The target was a response regulator from Pleurocapsa sp. PCC 7319, possibly a single domain of the protein.

Target sequence: MINSILVVEDNEELQLLYKLVLELAGYQVATVNNEINILDFVEKIRPQLILMDTMMSGINGLQISRKIKENFDNRSLPVLLVSAINGIKDRQLADSKADSIIYKPFNPNDLTSQVKKLISH

Starting minibinder sequence: MSAEEILERSLRRVREFLDENEEDAREMKEAFDEFEERLERRRRRRRRRGGRREELEDVKEAFVELLFFVAQGPGTKRLLRLLIEDIEEILR

Modelled complex:
């Protein structure tokens, strides 16, 4: 079984980097860079995990996480947020309904370990 | 070029970028010094134990760590693109 991950990131270089790291770890990866397509991609791809960068220009990753979780079919779909350490407050994080968050700076093993933990749970 | 030679070129590119942008990248330059020292010690230890297959995987691992380091620094978008091209050559 191939585990698929949806990466939501508008920075092209970070998008390529996350894709590279996750593919080297054995995951199939799809990417999206704007809000309009994200919900459609979730339905089309039915990923096993969503990696969501909260620091995207013009896109509120916290609100998108909440919208994804408001759909009953997606309530068990893991959402892992990526943020700067001072980028969000505890209440904002709780309201997003995201399953976990990883704070920059992190190394590749931090990312792949969190992904493995969330997918296997 | 060998995977190790590509990695060494990429480390040199990062050093040159940091030297050219010292005023704006002082903290990153200090962190890169520590990164390079840690990387060198780890690679020396693994060479003593490992064979050729493990050497290539060690270079890939080191390169991915370098990419993450650069990606999280200020003003490094163009440098990161160059390094991504380098690792794509290794993976070919």

All structures and changes in binding described here were predicted by a computational model, and none was observed experimentally.

The first candidate, V64E+F68M, was predicted to be unfavorable for binding. Both positions lay on the binder's second helix, where V64 rested on target P108 and F68 sat among target L17, V21, F106, N107 and P108. The variant could not be placed reliably, but a charge beside that nonpolar patch and the loss of the aromatic ring were both plausible costs.

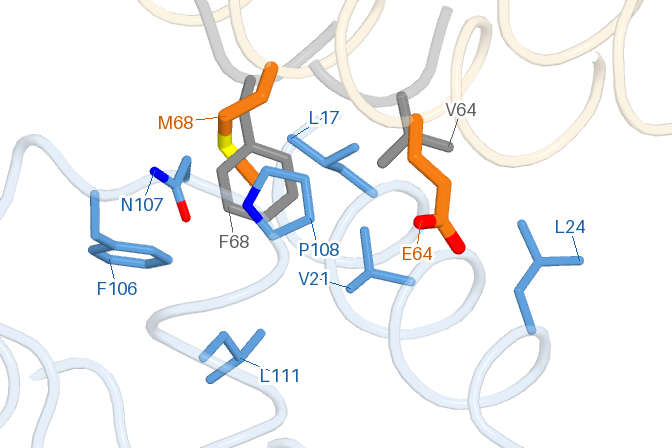
V64E and F68M near target L17, V21, F106 and P108, with old side chains in gray, new ones in orange and target residues in blue. Only one of the repeated predictions is pictured each time, with dashes for its possible hydrogen bonds; the text follows the consensus of the predictions, so the two can differ.

Set against the starting design, the F68Y+Q72I variant was predicted to bind far more weakly. Binder Q72, one turn beyond F68, had lain against target P105 and hydrogen-bonded to the backbone of target F106. Isoleucine could not make that bond, and tyrosine added a hydroxyl in largely nonpolar surroundings. With no trustworthy model of the complex, neither could be singled out.

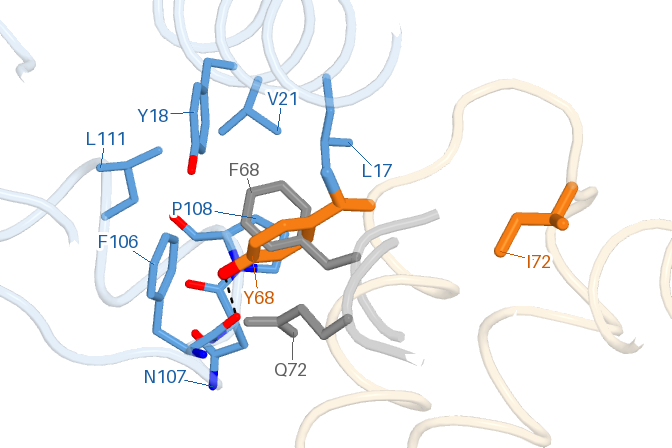
F68Y and Q72I with target L17, Y18, V21, F106 and P108.

Here V64L+R81Y lowered predicted binding. The longer leucine kept target P108 and also reached target L24. On the binder's third helix, however, R81 had formed salt bridges with target E12 and E13, whereas tyrosine merely leaned on E13. The lost charge pairing probably outweighed any gain in packing.

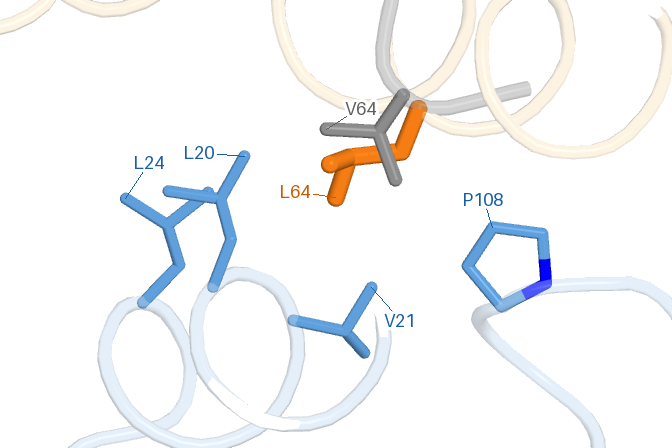
V64L with target L20, V21, L24 and P108.

The computed verdict on L67I+Q72N was sharply reduced binding. L67, on the binder's second helix, had packed against target L17. Isoleucine branches closer to the backbone, and asparagine might have been too short to reach target F106 as glutamine did. The variant's position on the target was uncertain, so both explanations remained conjecture.

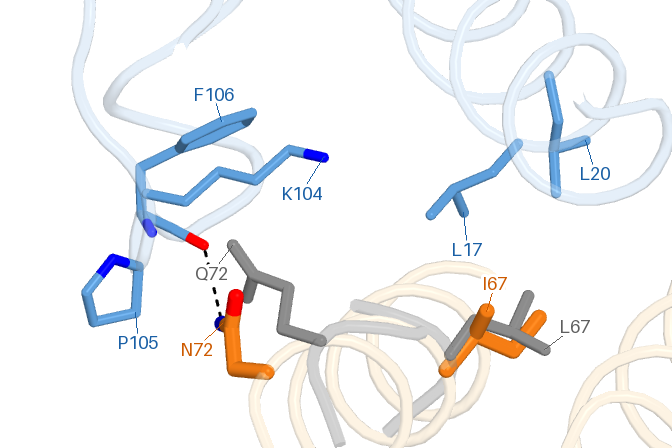
L67I and Q72N with target L17, L20, P105 and F106.

E65L+A71V was strongly unfavorable for predicted binding. In the second helix, binder E65 had rested on target P108, while A71 only grazed target L14 and L17. No dependable arrangement emerged. Valine may have crowded a spot suited to alanine, though the loss of the glutamate could equally have mattered.

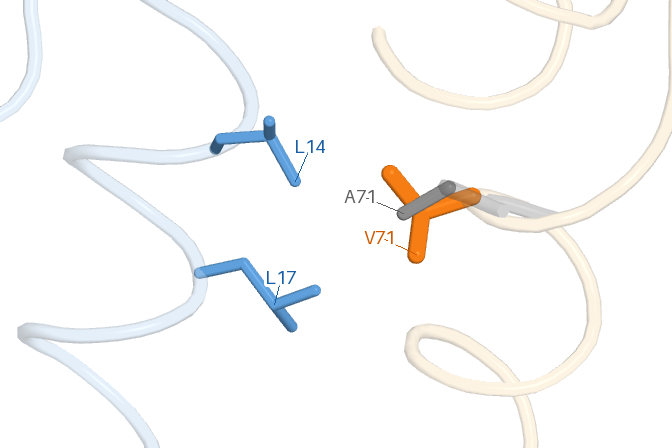
A71V with target L14 and L17.

Compared with the starting design, Q72R+L91S was expected to bind much more weakly. Arginine replaced the glutamine bonded to target F106, bringing a positive charge near target K104. Serine removed a leucine at the end of the binder's third helix that had brushed target L20 and L24. The model could not settle on a binding mode, leaving the cause open.

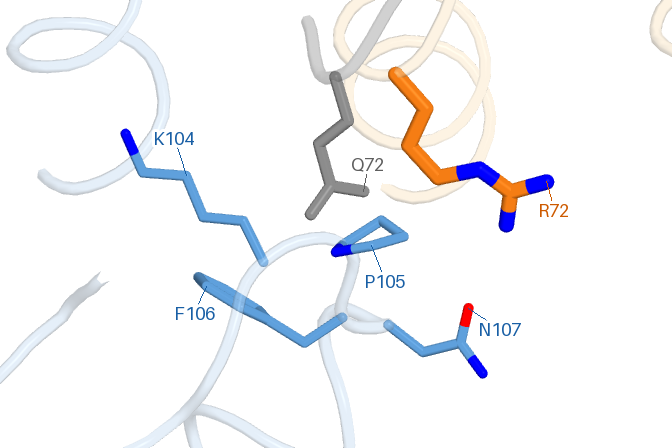
Q72R with target K104, P105, F106 and N107.

L67E+Q72Y cut predicted binding steeply and gave no reliable complex. Glutamate put a charge where the binder's leucine had covered target L17, and burying an unpaired carboxylate is generally costly. Tyrosine meanwhile displaced the glutamine beside target P105 and F106, but its own effect could not be separated out.

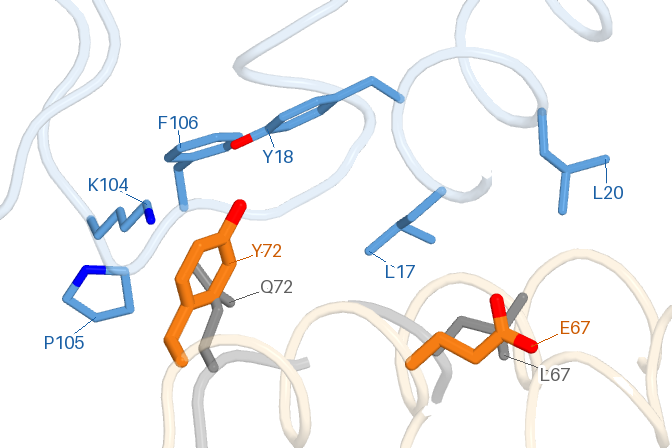
L67E and Q72Y with target L17, Y18, L20, P105 and F106.

For L80N+I84K, the modelled verdict was greatly reduced binding. These third-helix residues of the binder had packed on target E13 and L16, respectively. The variant could not be confidently positioned, perhaps because two polar replacements broke up the nonpolar stripe that this helix presented to the target.

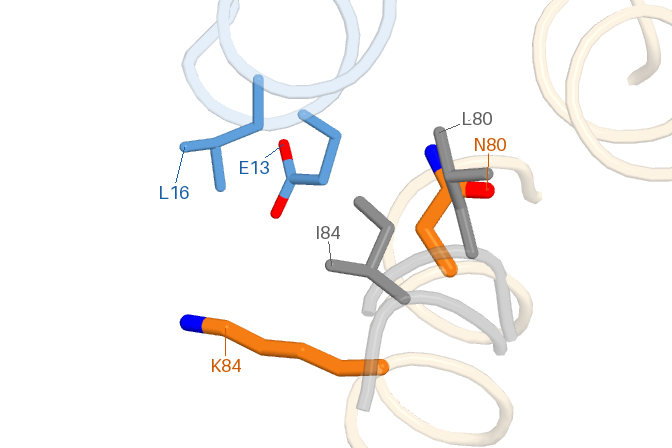
L80N and I84K near target E13 and L16, with the variant laid onto the earlier design's pose.

V64L+K77R was predicted to be favorable for binding, and it became the current lead. Binder L64 again spanned target L24 and P108, this time with binder R81 intact. At the start of the third helix, K77 had only packed against target E13, whereas arginine also formed a salt bridge with it. Either substitution or both could have supplied the gain, which came even though binder I84 loosened its contact with target L16.

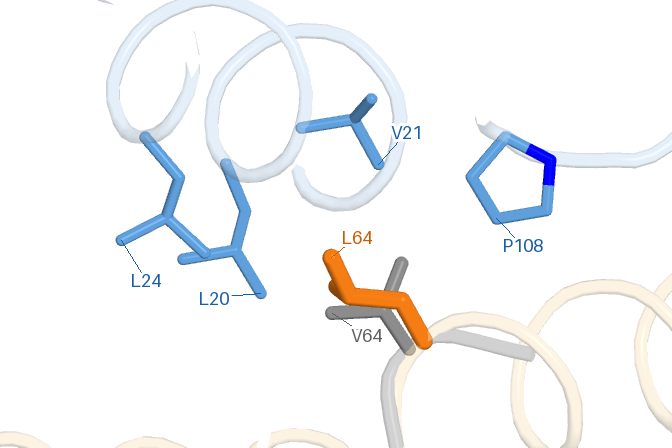
V64L beside target L20, V21, L24 and P108.

Next to the current lead, the E65W+R77L variant was computed to bind far more weakly. Leucine could not keep the new salt bridge to target E13, and tryptophan put a bulky ring where the binder's glutamate had met target P108. Both were possible liabilities, but the complex was too uncertain to tell them apart.

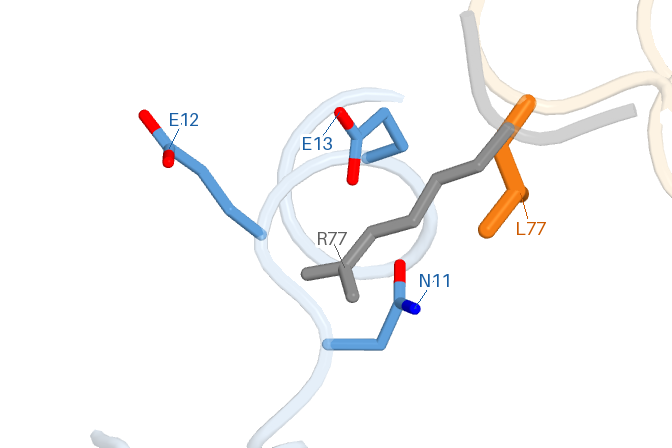
R77L with target N11, E12 and E13.

Here L67K+R77F markedly lowered predicted binding. The pair placed a charge against the nonpolar target L17 while removing the one that had paired with target E13. That double mismatch was a reasonable explanation, although there was no credible placement to check it against.

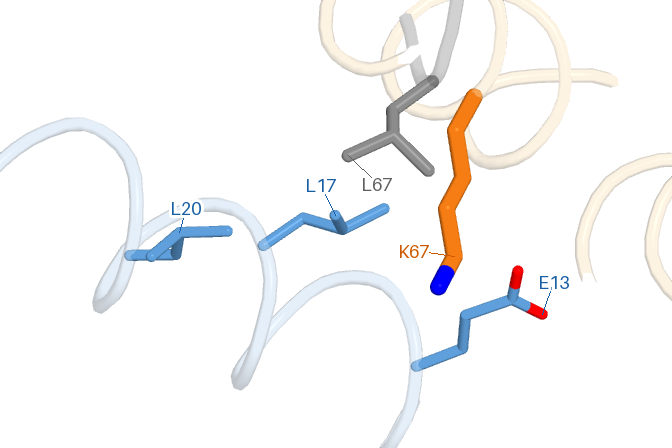
L67K with target E13, L17 and L20.

The predicted verdict on R77K+L91A was heavily reduced binding. The restored lysine still touched target E13 but made no salt bridge, and binder R81 stopped packing against that glutamate. Binder L91 rested on target L24 in the current lead, and alanine lost the contact. Both ends of the third helix thus appeared to have loosened.

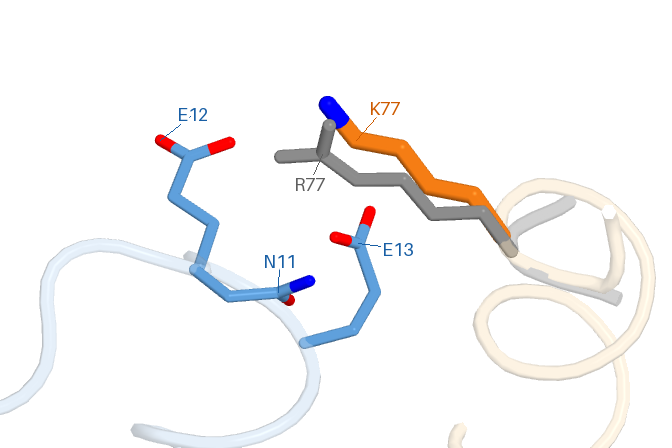
R77K with target N11, E12 and E13.

L67I+R77Y was highly unfavorable for computed binding, and the model found no convincing fit. Tyrosine had no positive charge to offer target E13, and isoleucine reshaped the side chain that had met target L17. L67I had now appeared in two much weaker candidates, though never alone.

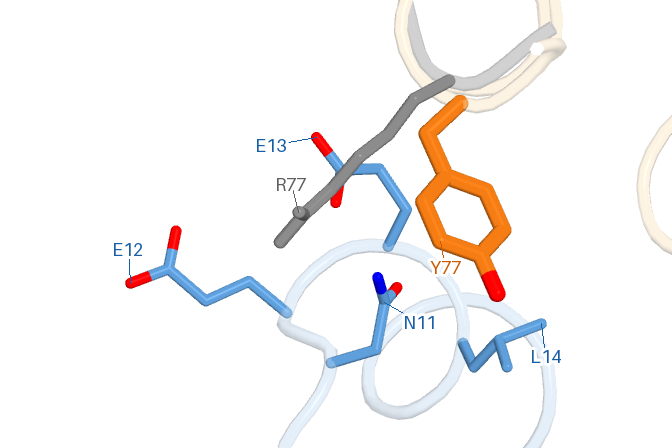
R77Y with target N11, E12, E13 and L14.

Relative to the current lead, Q72R+L91D was predicted to bind much less tightly. Arginine stayed against target P105 but gave up the hydrogen bond to target F106 without gaining another contact. The short, charged aspartate no longer held target L24. Each loss may have contributed.

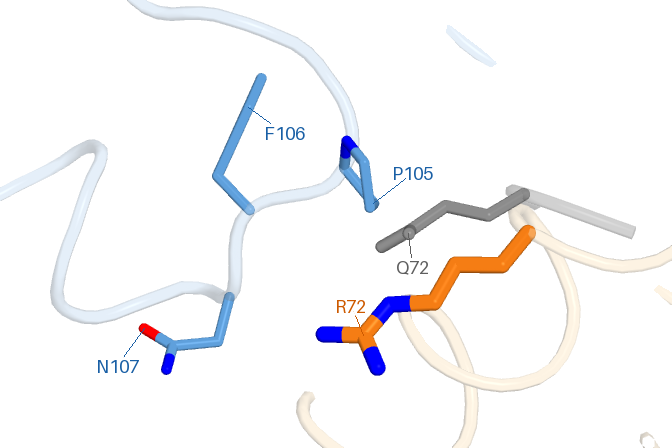
Q72R with target P105, F106 and N107.

E65H+L91Q lowered expected binding. Histidine kept target P108 and added target N107, and binder I84 came to pack against target E13 and L16. Glutamine, however, only skimmed target L20 and L24. The weakened contact at L24 seemed the likelier cause, in keeping with the other replacements of binder L91.

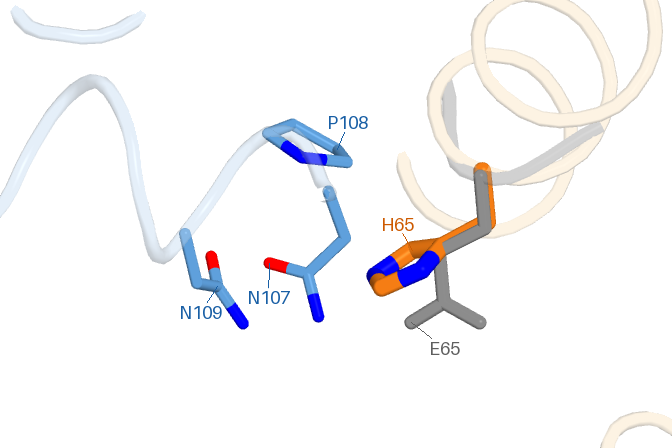
E65H with target N107, P108 and N109.

The modelled verdict on A25Q+Q72F was improved binding, making it the current lead. Position 25, on the binder's first helix, had no lasting contact with the target before or after. Phenylalanine gave up the backbone hydrogen bond but lay across target K104, P105 and F106, so broader packing probably more than repaid the loss, though an indirect effect of A25Q was not excluded. The similar tyrosine had fared poorly earlier, possibly because of its hydroxyl or its partner, L67E.

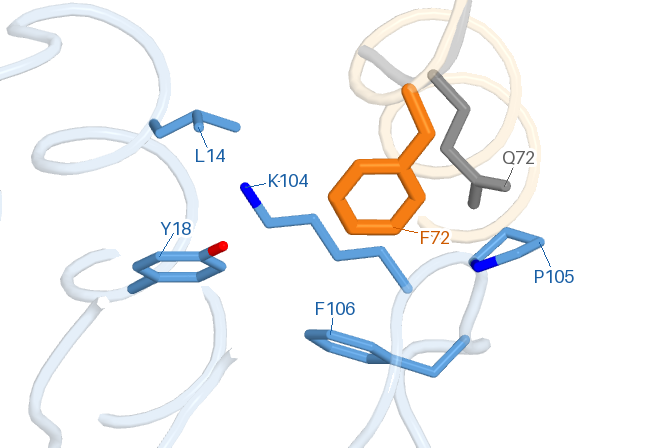
Q72F with target L14, Y18, K104, P105 and F106.

E61Q+I84L was favorable for predicted binding and was carried forward as the current lead. On the binder's second helix, E61 had made no stable contact, whereas glutamine hydrogen-bonded to target N109. On the third, I84 had only grazed target E13, L16 and L17, whereas leucine, branching farther from the backbone, settled onto L16 and L17. Both new interactions could have helped.

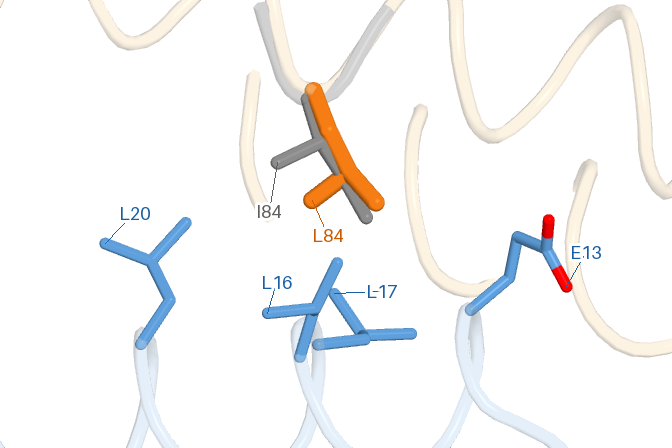
I84L with target E13, L16, L17 and L20.

Against that lead, the R77F+R81M variant was predicted to bind far more weakly. Phenylalanine packed on target N11, E13 and L14, and methionine on target E13 and L16, but the salt bridges to target E12 and E13 were gone. Wider packing apparently could not replace charge pairing at this acidic site.

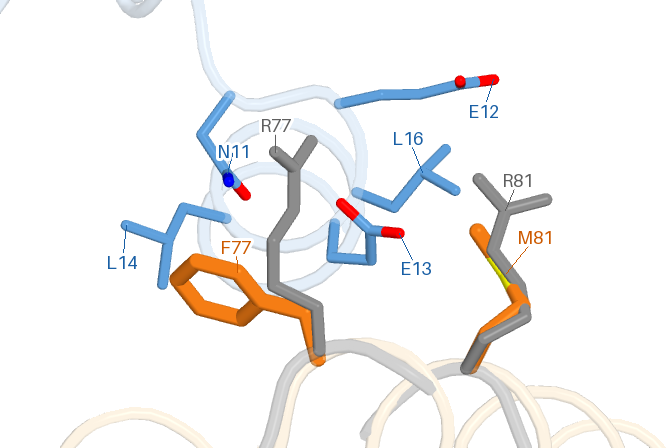
R77F and R81M with target N11, E12, E13, L14 and L16.

The best design overall therefore carried A25Q+E61Q+V64L+Q72F+K77R+I84L. Its interface was modelled with confidence, and it was predicted to bind far better than the starting design.

Final sequence: MSAEEILERSLRRVREFLDENEEDQREMKEAFDEFEERLERRRRRRRRRGGRREELEDVKQAFLELLFFVAFGPGTRRLLRLLLEDIEEILR

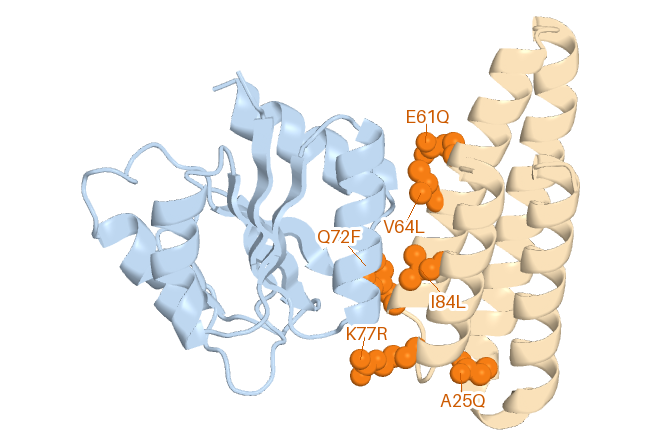
The whole final complex, with the target in pale blue, the binder in pale orange and side chains that differ from the start as orange spheres.

The predictions favored a nonpolar center on the binder's second and third helices. At its heart, binder F68 contacted target L17, Y18, V21, F106, N107, P108 and L111, while binder F72 covered target K104 through F106. Around them, leucines at binder positions 64, 67, 84 and 91, together with I87, met target L16, L17, L20, L24 and P108.

At the edges, the model preferred arginines at binder positions 77 and 81 for the acidic target pair E12 and E13, with binder L80 packed against E13. On the opposite side, the best design placed binder Q61 in a hydrogen bond with target N109 and kept binder E65 against target P108.

The predictions argued against replacing either arginine with an uncharged residue, putting charged or polar side chains on the target's leucine-rich patch, shortening binder L91 or altering binder F68. Since substitutions were always made in pairs, these preferences were firmer as a pattern than for any single position.